Researcher: The target is a DUF768 domain-containing protein from Actinomycetota, possibly just one domain of it.

Target sequence: MSTSPDIAGKTEDRLIGFISKWLGRHMGNEELRRQIAGSGTEGLSPGQVEAVEELAEELDRVAPGERGHVEMVARETVEVLALGE

Starting nanobody: QVQLVESGGGLVQAGDSLRLSCAASGRTFNIRIMAWFRQAPGKEREFVAAIDLSDGITYYADSVRGRFTISKDNAKNTVNLRMNSLKSEDTAIYYCAARAFYYRRNRSSSTPFDYWGQGTQVTVSS

How does the nanobody sit?

Modeller: It lies against a mostly helical, glutamate-rich surface. Nanobody Arg32 forms a salt bridge with target Glu79, Arg99 with Glu54 and Glu76, and Arg105 with Glu54. Nanobody Ile33, Tyr59, Arg99 and Phe113 gather around target Met72, while framework Phe47 rests against target Gly68 and His69. Numbering is sequential along each chain, not an antibody scheme. All structures and binding changes here are computed predictions, not observations.

Researcher: What does R99P do? In CDR3, Arg99 pairs with target Glu54 and Glu76 and lies against Met72.

Modeller: It is predicted to be deleterious, and the variant has no reliable placement. Proline lacks the charge and reach for those salt bridges, which probably matters.

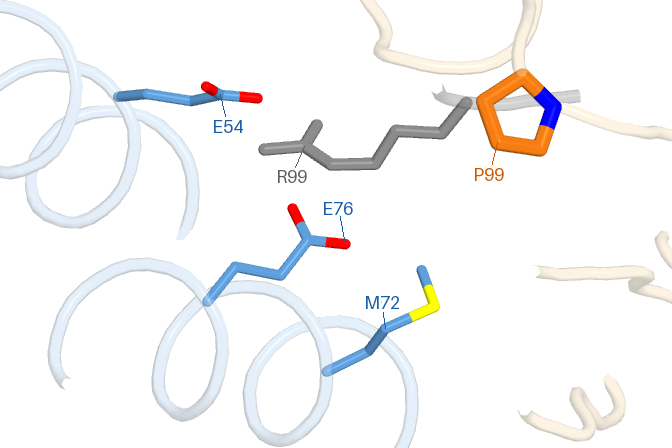
R99P near target Glu54, Met72 and Glu76, with the old side chain gray, the new one orange and target residues blue. Only one of the repeated predictions is pictured each time, with dashes for its possible hydrogen bonds; the text counts only contacts that most of the models share.

Researcher: And R99K, keeping a positive charge by those glutamates?

Modeller: Predicted binding is weaker, with an uncertain pose. Charge alone seems insufficient: arginine's broad guanidinium group may span the glutamates in a way lysine's amine cannot.

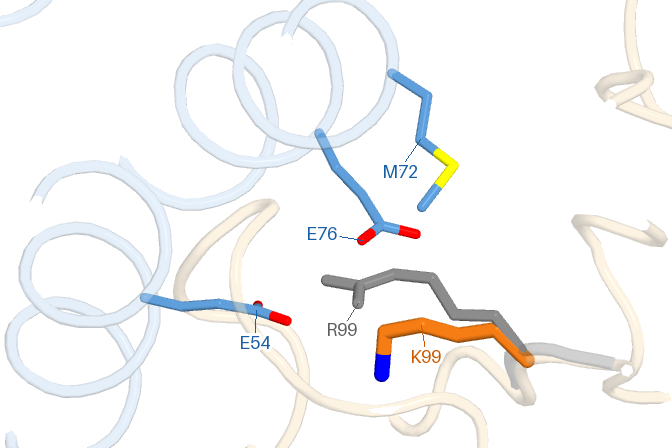
R99K overlaid on the baseline pose, with target Glu54, Met72 and Glu76.

Researcher: What about a small polar residue there, R99S?

Modeller: That is predicted to be deleterious too, leaving the binding mode unresolved. Serine is uncharged and probably too short to reach the glutamates.

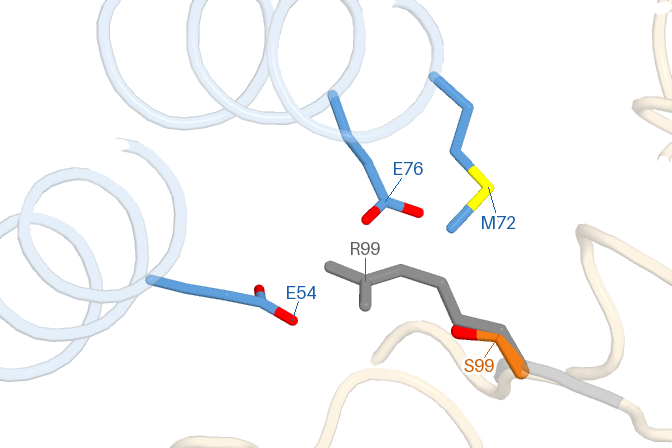
R99S overlaid on the baseline pose, with target Glu54, Met72 and Glu76.

Researcher: How does R99N, an amide at the same spot, compare?

Modeller: Predicted binding is again weaker, and no dependable pose emerges. Asparagine can donate hydrogen bonds but cannot make salt bridges.

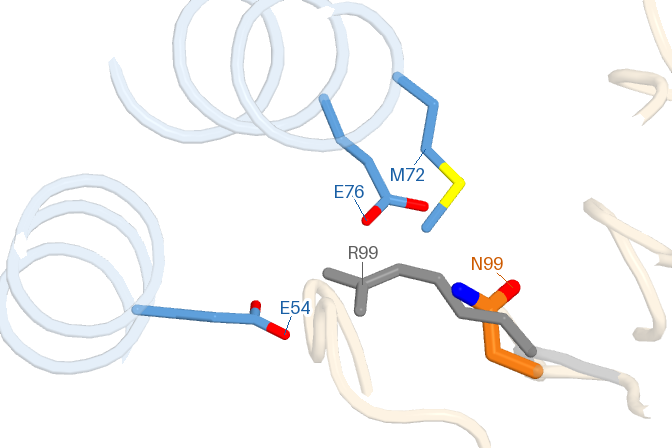
R99N overlaid on the baseline pose, with target Glu54, Met72 and Glu76.

Researcher: In CDR2, Tyr59 lies against target Glu71 and Met72 and hydrogen-bonds to Arg75. What comes of Y59K?

Modeller: The mutation is predicted to be deleterious, with the placement in doubt. Losing the ring's broad contact may be responsible, and lysine also brings positive charge near target Arg75.

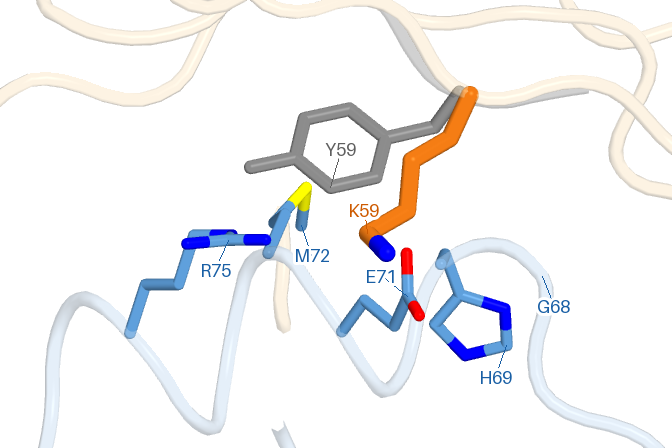
Y59K overlaid on the baseline pose, with target Glu71, Met72 and Arg75.

Researcher: Thr111 in CDR3 only grazes target Glu54. What about T111P?

Modeller: It is predicted to be neutral, though the pose is too uncertain to assign contacts. The starting design remains the baseline.

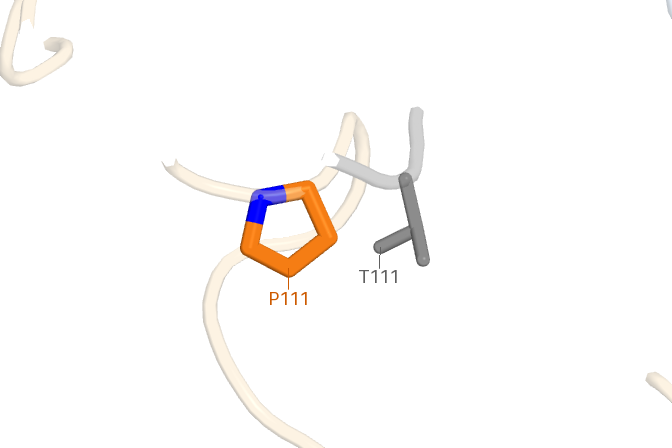
T111P, with no target residue close enough to be drawn.

Researcher: Y59V+R99K changes both the ring beside target Met72 and the arginine between the glutamates. What happens?

Modeller: Predicted binding is weaker, without a trustworthy pose. R99K alone is already unfavorable, so valine's share is unknown.

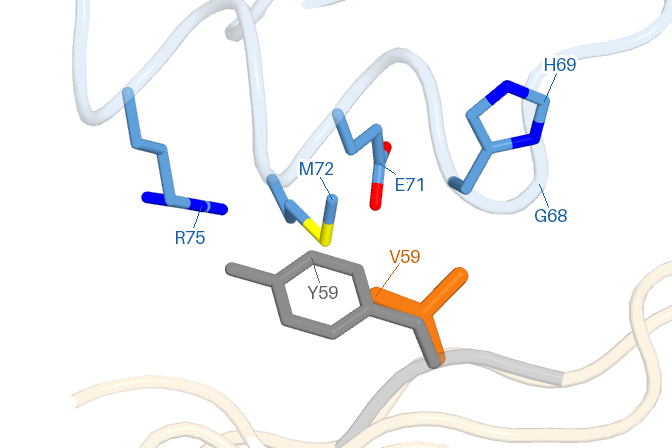
Y59V overlaid on the baseline pose, with target Glu71, Met72 and Arg75.

Researcher: And Y59T+R107F? Besides that same ring, it replaces CDR3's Arg107, which brushes target Glu50.

Modeller: The pair is predicted to be deleterious, and its placement is unclear. Losing the ring could explain this, but neither mutation is isolated.

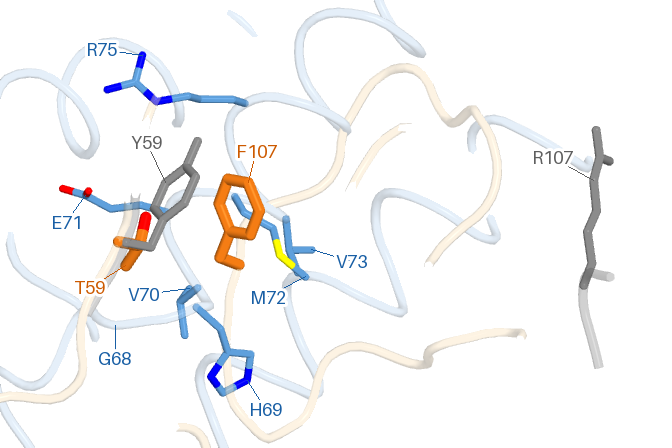
Y59T+R107F overlaid on the baseline pose, with target Glu71, Met72 and Arg75.

Researcher: Ile57 in CDR2 makes slight contact with target Arg75. How does I57E fare?

Modeller: Predicted binding is weaker, with no settled pose to show a salt bridge. Perhaps extra negative charge suits this acidic target poorly, despite its nearby arginine.

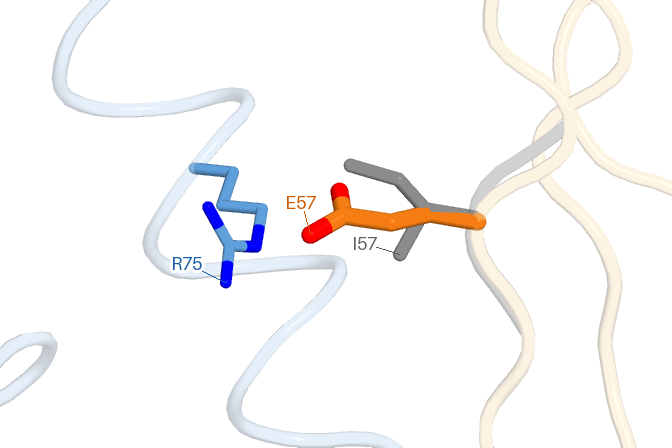
I57E overlaid on the baseline pose, with target Arg75.

Researcher: What about A100L, where CDR3's alanine skims target Glu76?

Modeller: It is predicted to be neutral and is not kept. Leucine also just skims Glu76, so the added bulk apparently finds nothing to fill.

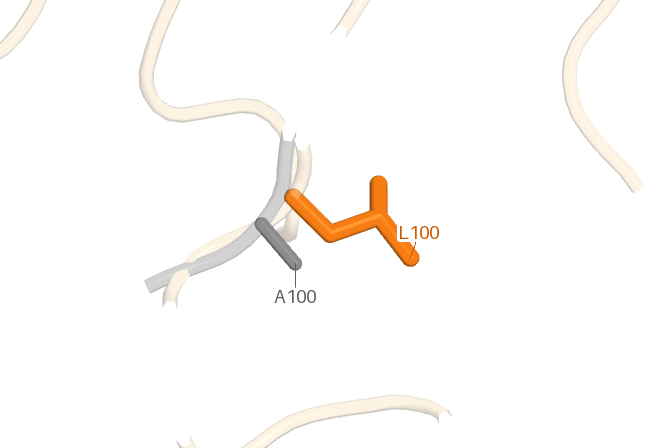
A100L, with no target residue close enough to be drawn.

Researcher: R99S+Y102F alters the bridging arginine and CDR3's Tyr102, which rests on target Val80. What is the result?

Modeller: Predicted binding is weaker, and the pose is unreliable. R99S alone behaves likewise, so this says little about Y102F.

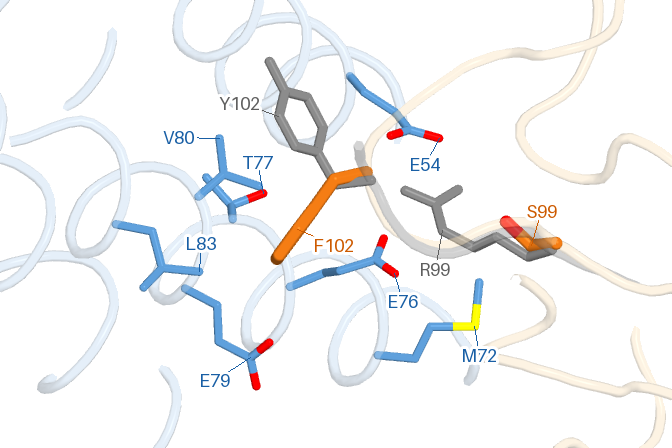
R99S+Y102F overlaid on the baseline pose, with target Glu54, Met72, Glu76 and Val80.

Researcher: Phe113 in CDR3 sits against target Met72. What does F113Y do?

Modeller: Predicted binding is much stronger, and this becomes the baseline. Tyr113 lies against target His69 and hydrogen-bonds to it, so the added hydroxyl plausibly anchors the loop. The nanobody shifts, giving up Ser110's backbone hydrogen bond to target Arg61 and Pro112's contact with target Glu58, both apparently dispensable.

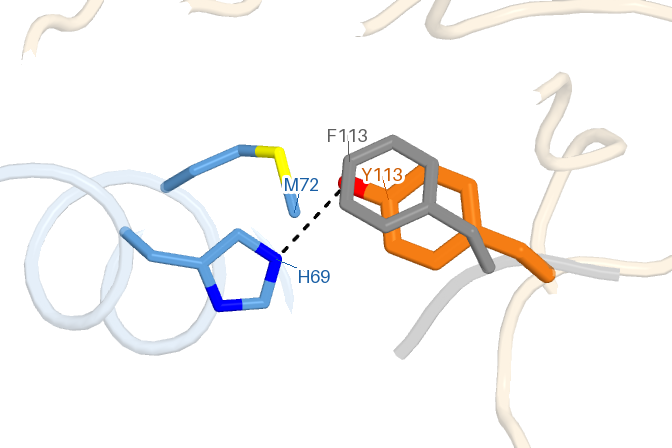
F113Y with target His69 and Met72.

Researcher: On that baseline, what about R99Y? Arg99 still engages target Glu54, Glu76 and Met72.

Modeller: It is predicted to be strongly deleterious, with no credible pose. Tyrosine offers size and a hydrogen-bonding group, but the site seems to need arginine's charge and shape together.

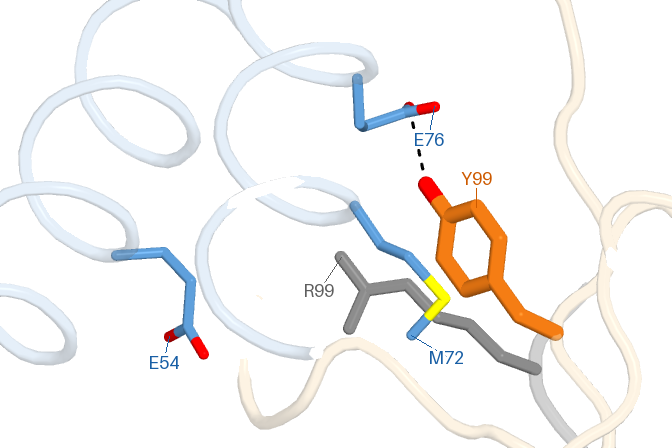
R99Y with target Glu54, Met72 and Glu76.

Researcher: Ile33 in CDR1 touches target Met72. How does I33Y turn out?

Modeller: It is predicted to be beneficial and joins the baseline. Tyr33 keeps the Met72 contact and extends to target Glu76, making a hydrogen bond. A ring with a polar tip probably suits this border between nonpolar and acidic surface.

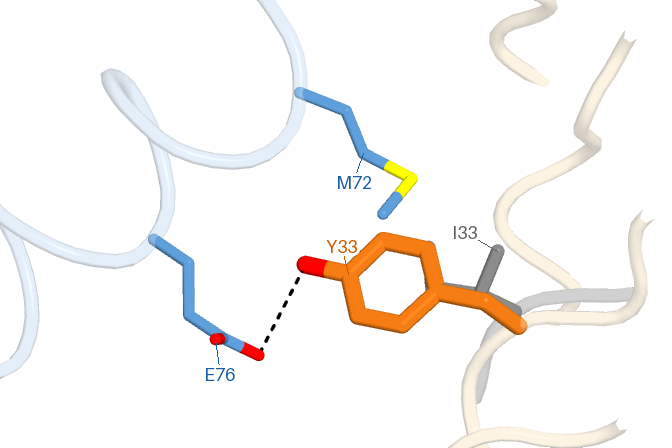
I33Y with target Met72 and Glu76.

Researcher: Tyr59 now lies against target Glu71, Met72 and Arg75. What about Y59L?

Modeller: Predicted binding is far weaker. Leucine retains Glu71 and Met72 but loses Arg75, and the pose moves. Nanobody Ala50 meets Met72 and Asp52 pairs with Arg75, but nanobody Arg32 comes near that same positive charge, and Arg105 loses a salt bridge to target Glu76. Every replacement at 59 removes the ring, which suggests it helps hold the orientation.

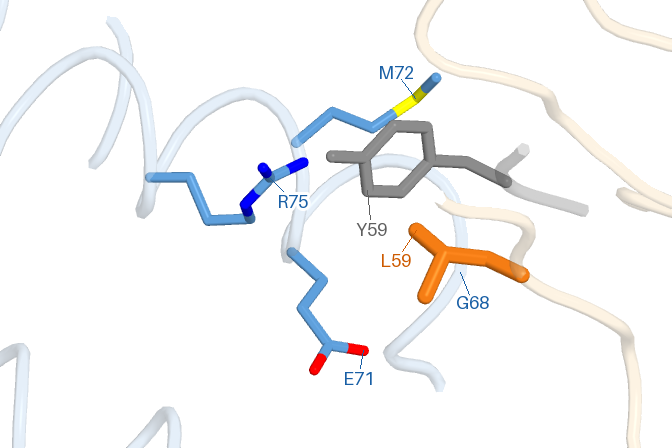
Y59L with target Gly68, Glu71, Met72 and Arg75.

Researcher: What does A100P+Y102F do? Ala100 grazes target Glu76, and Tyr102 rests on Val80.

Modeller: Together they are predicted to be beneficial, and both are carried forward. Pro100 has no persistent target contact, while Phe102 nestles among target Gly47, Glu50, Ala51, Glu76 and Val80. Nanobody Arg105 gains salt bridges to Glu50 and Glu54, and Arg107 settles against Glu50. Proline may stiffen the loop, and the ring may fit better without its hydroxyl, but the credit cannot be divided.

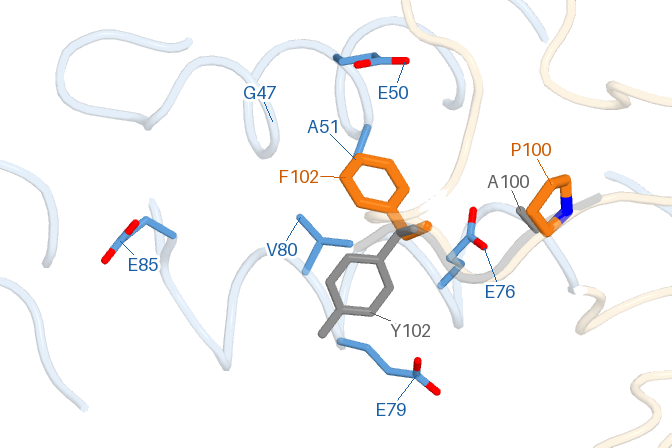
A100P+Y102F with target Gly47, Glu50, Ala51, Glu76 and Val80.

Researcher: Arg107 now lies against target Glu50 and forms a salt bridge with it. What happens with R107S?

Modeller: It is predicted to be neutral, so the baseline stays. Serine makes no lasting contact, and nanobody Arg105 loses its bridges to Glu50 and Glu54. The contacts don't explain why this costs so little.

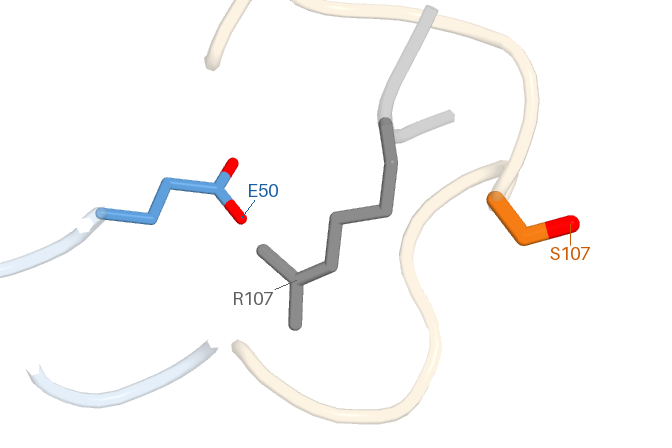
R107S with target Glu50.

Researcher: Which design is best overall?

Modeller: The one carrying I33Y+A100P+Y102F+F113Y. Its predicted binding is much stronger than the starting design's, and its interface is modelled with confidence.

Final sequence: QVQLVESGGGLVQAGDSLRLSCAASGRTFNIRYMAWFRQAPGKEREFVAAIDLSDGITYYADSVRGRFTISKDNAKNTVNLRMNSLKSEDTAIYYCAARPFFYRRNRSSSTPYDYWGQGTQVTVSS

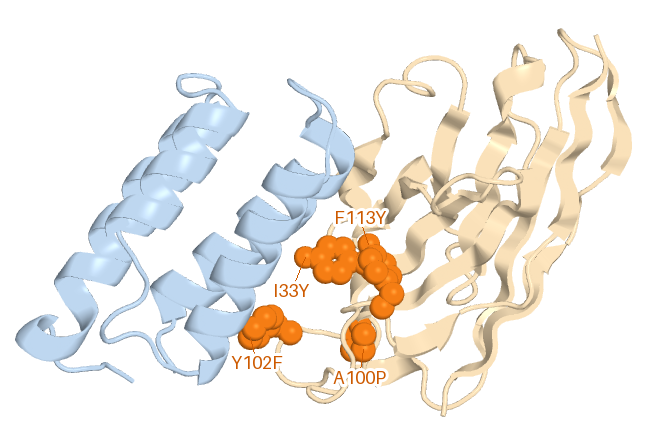
The final complex, with the target pale blue, the nanobody pale orange and side chains differing from the start as orange spheres.

Researcher: What does this target want from a binder?

Modeller: The predictions favor aromatic rings around the target's Met72 and His69, with arginines facing its glutamates. Nanobody position 99 needs arginine, spanning target Glu54 and Glu76. Position 59 favors tyrosine, covering target Glu71, Met72 and Arg75. Tyrosine at 113, hydrogen-bonded to target His69, brings the largest predicted gain. Tyrosine at 33 also helps, against target Met72, although its hydrogen bond to Glu76 is absent from the final model. Phenylalanine at 102, by target Ala51 and Val80, is favored together with proline at 100.

Nanobody Arg32 and Arg105 supply further salt bridges, but no variant changes them, and Arg107 appears replaceable. The predictions argue against substituting Arg99, even with lysine, against trading Tyr59's ring for a nonaromatic side chain, and against glutamate at 57.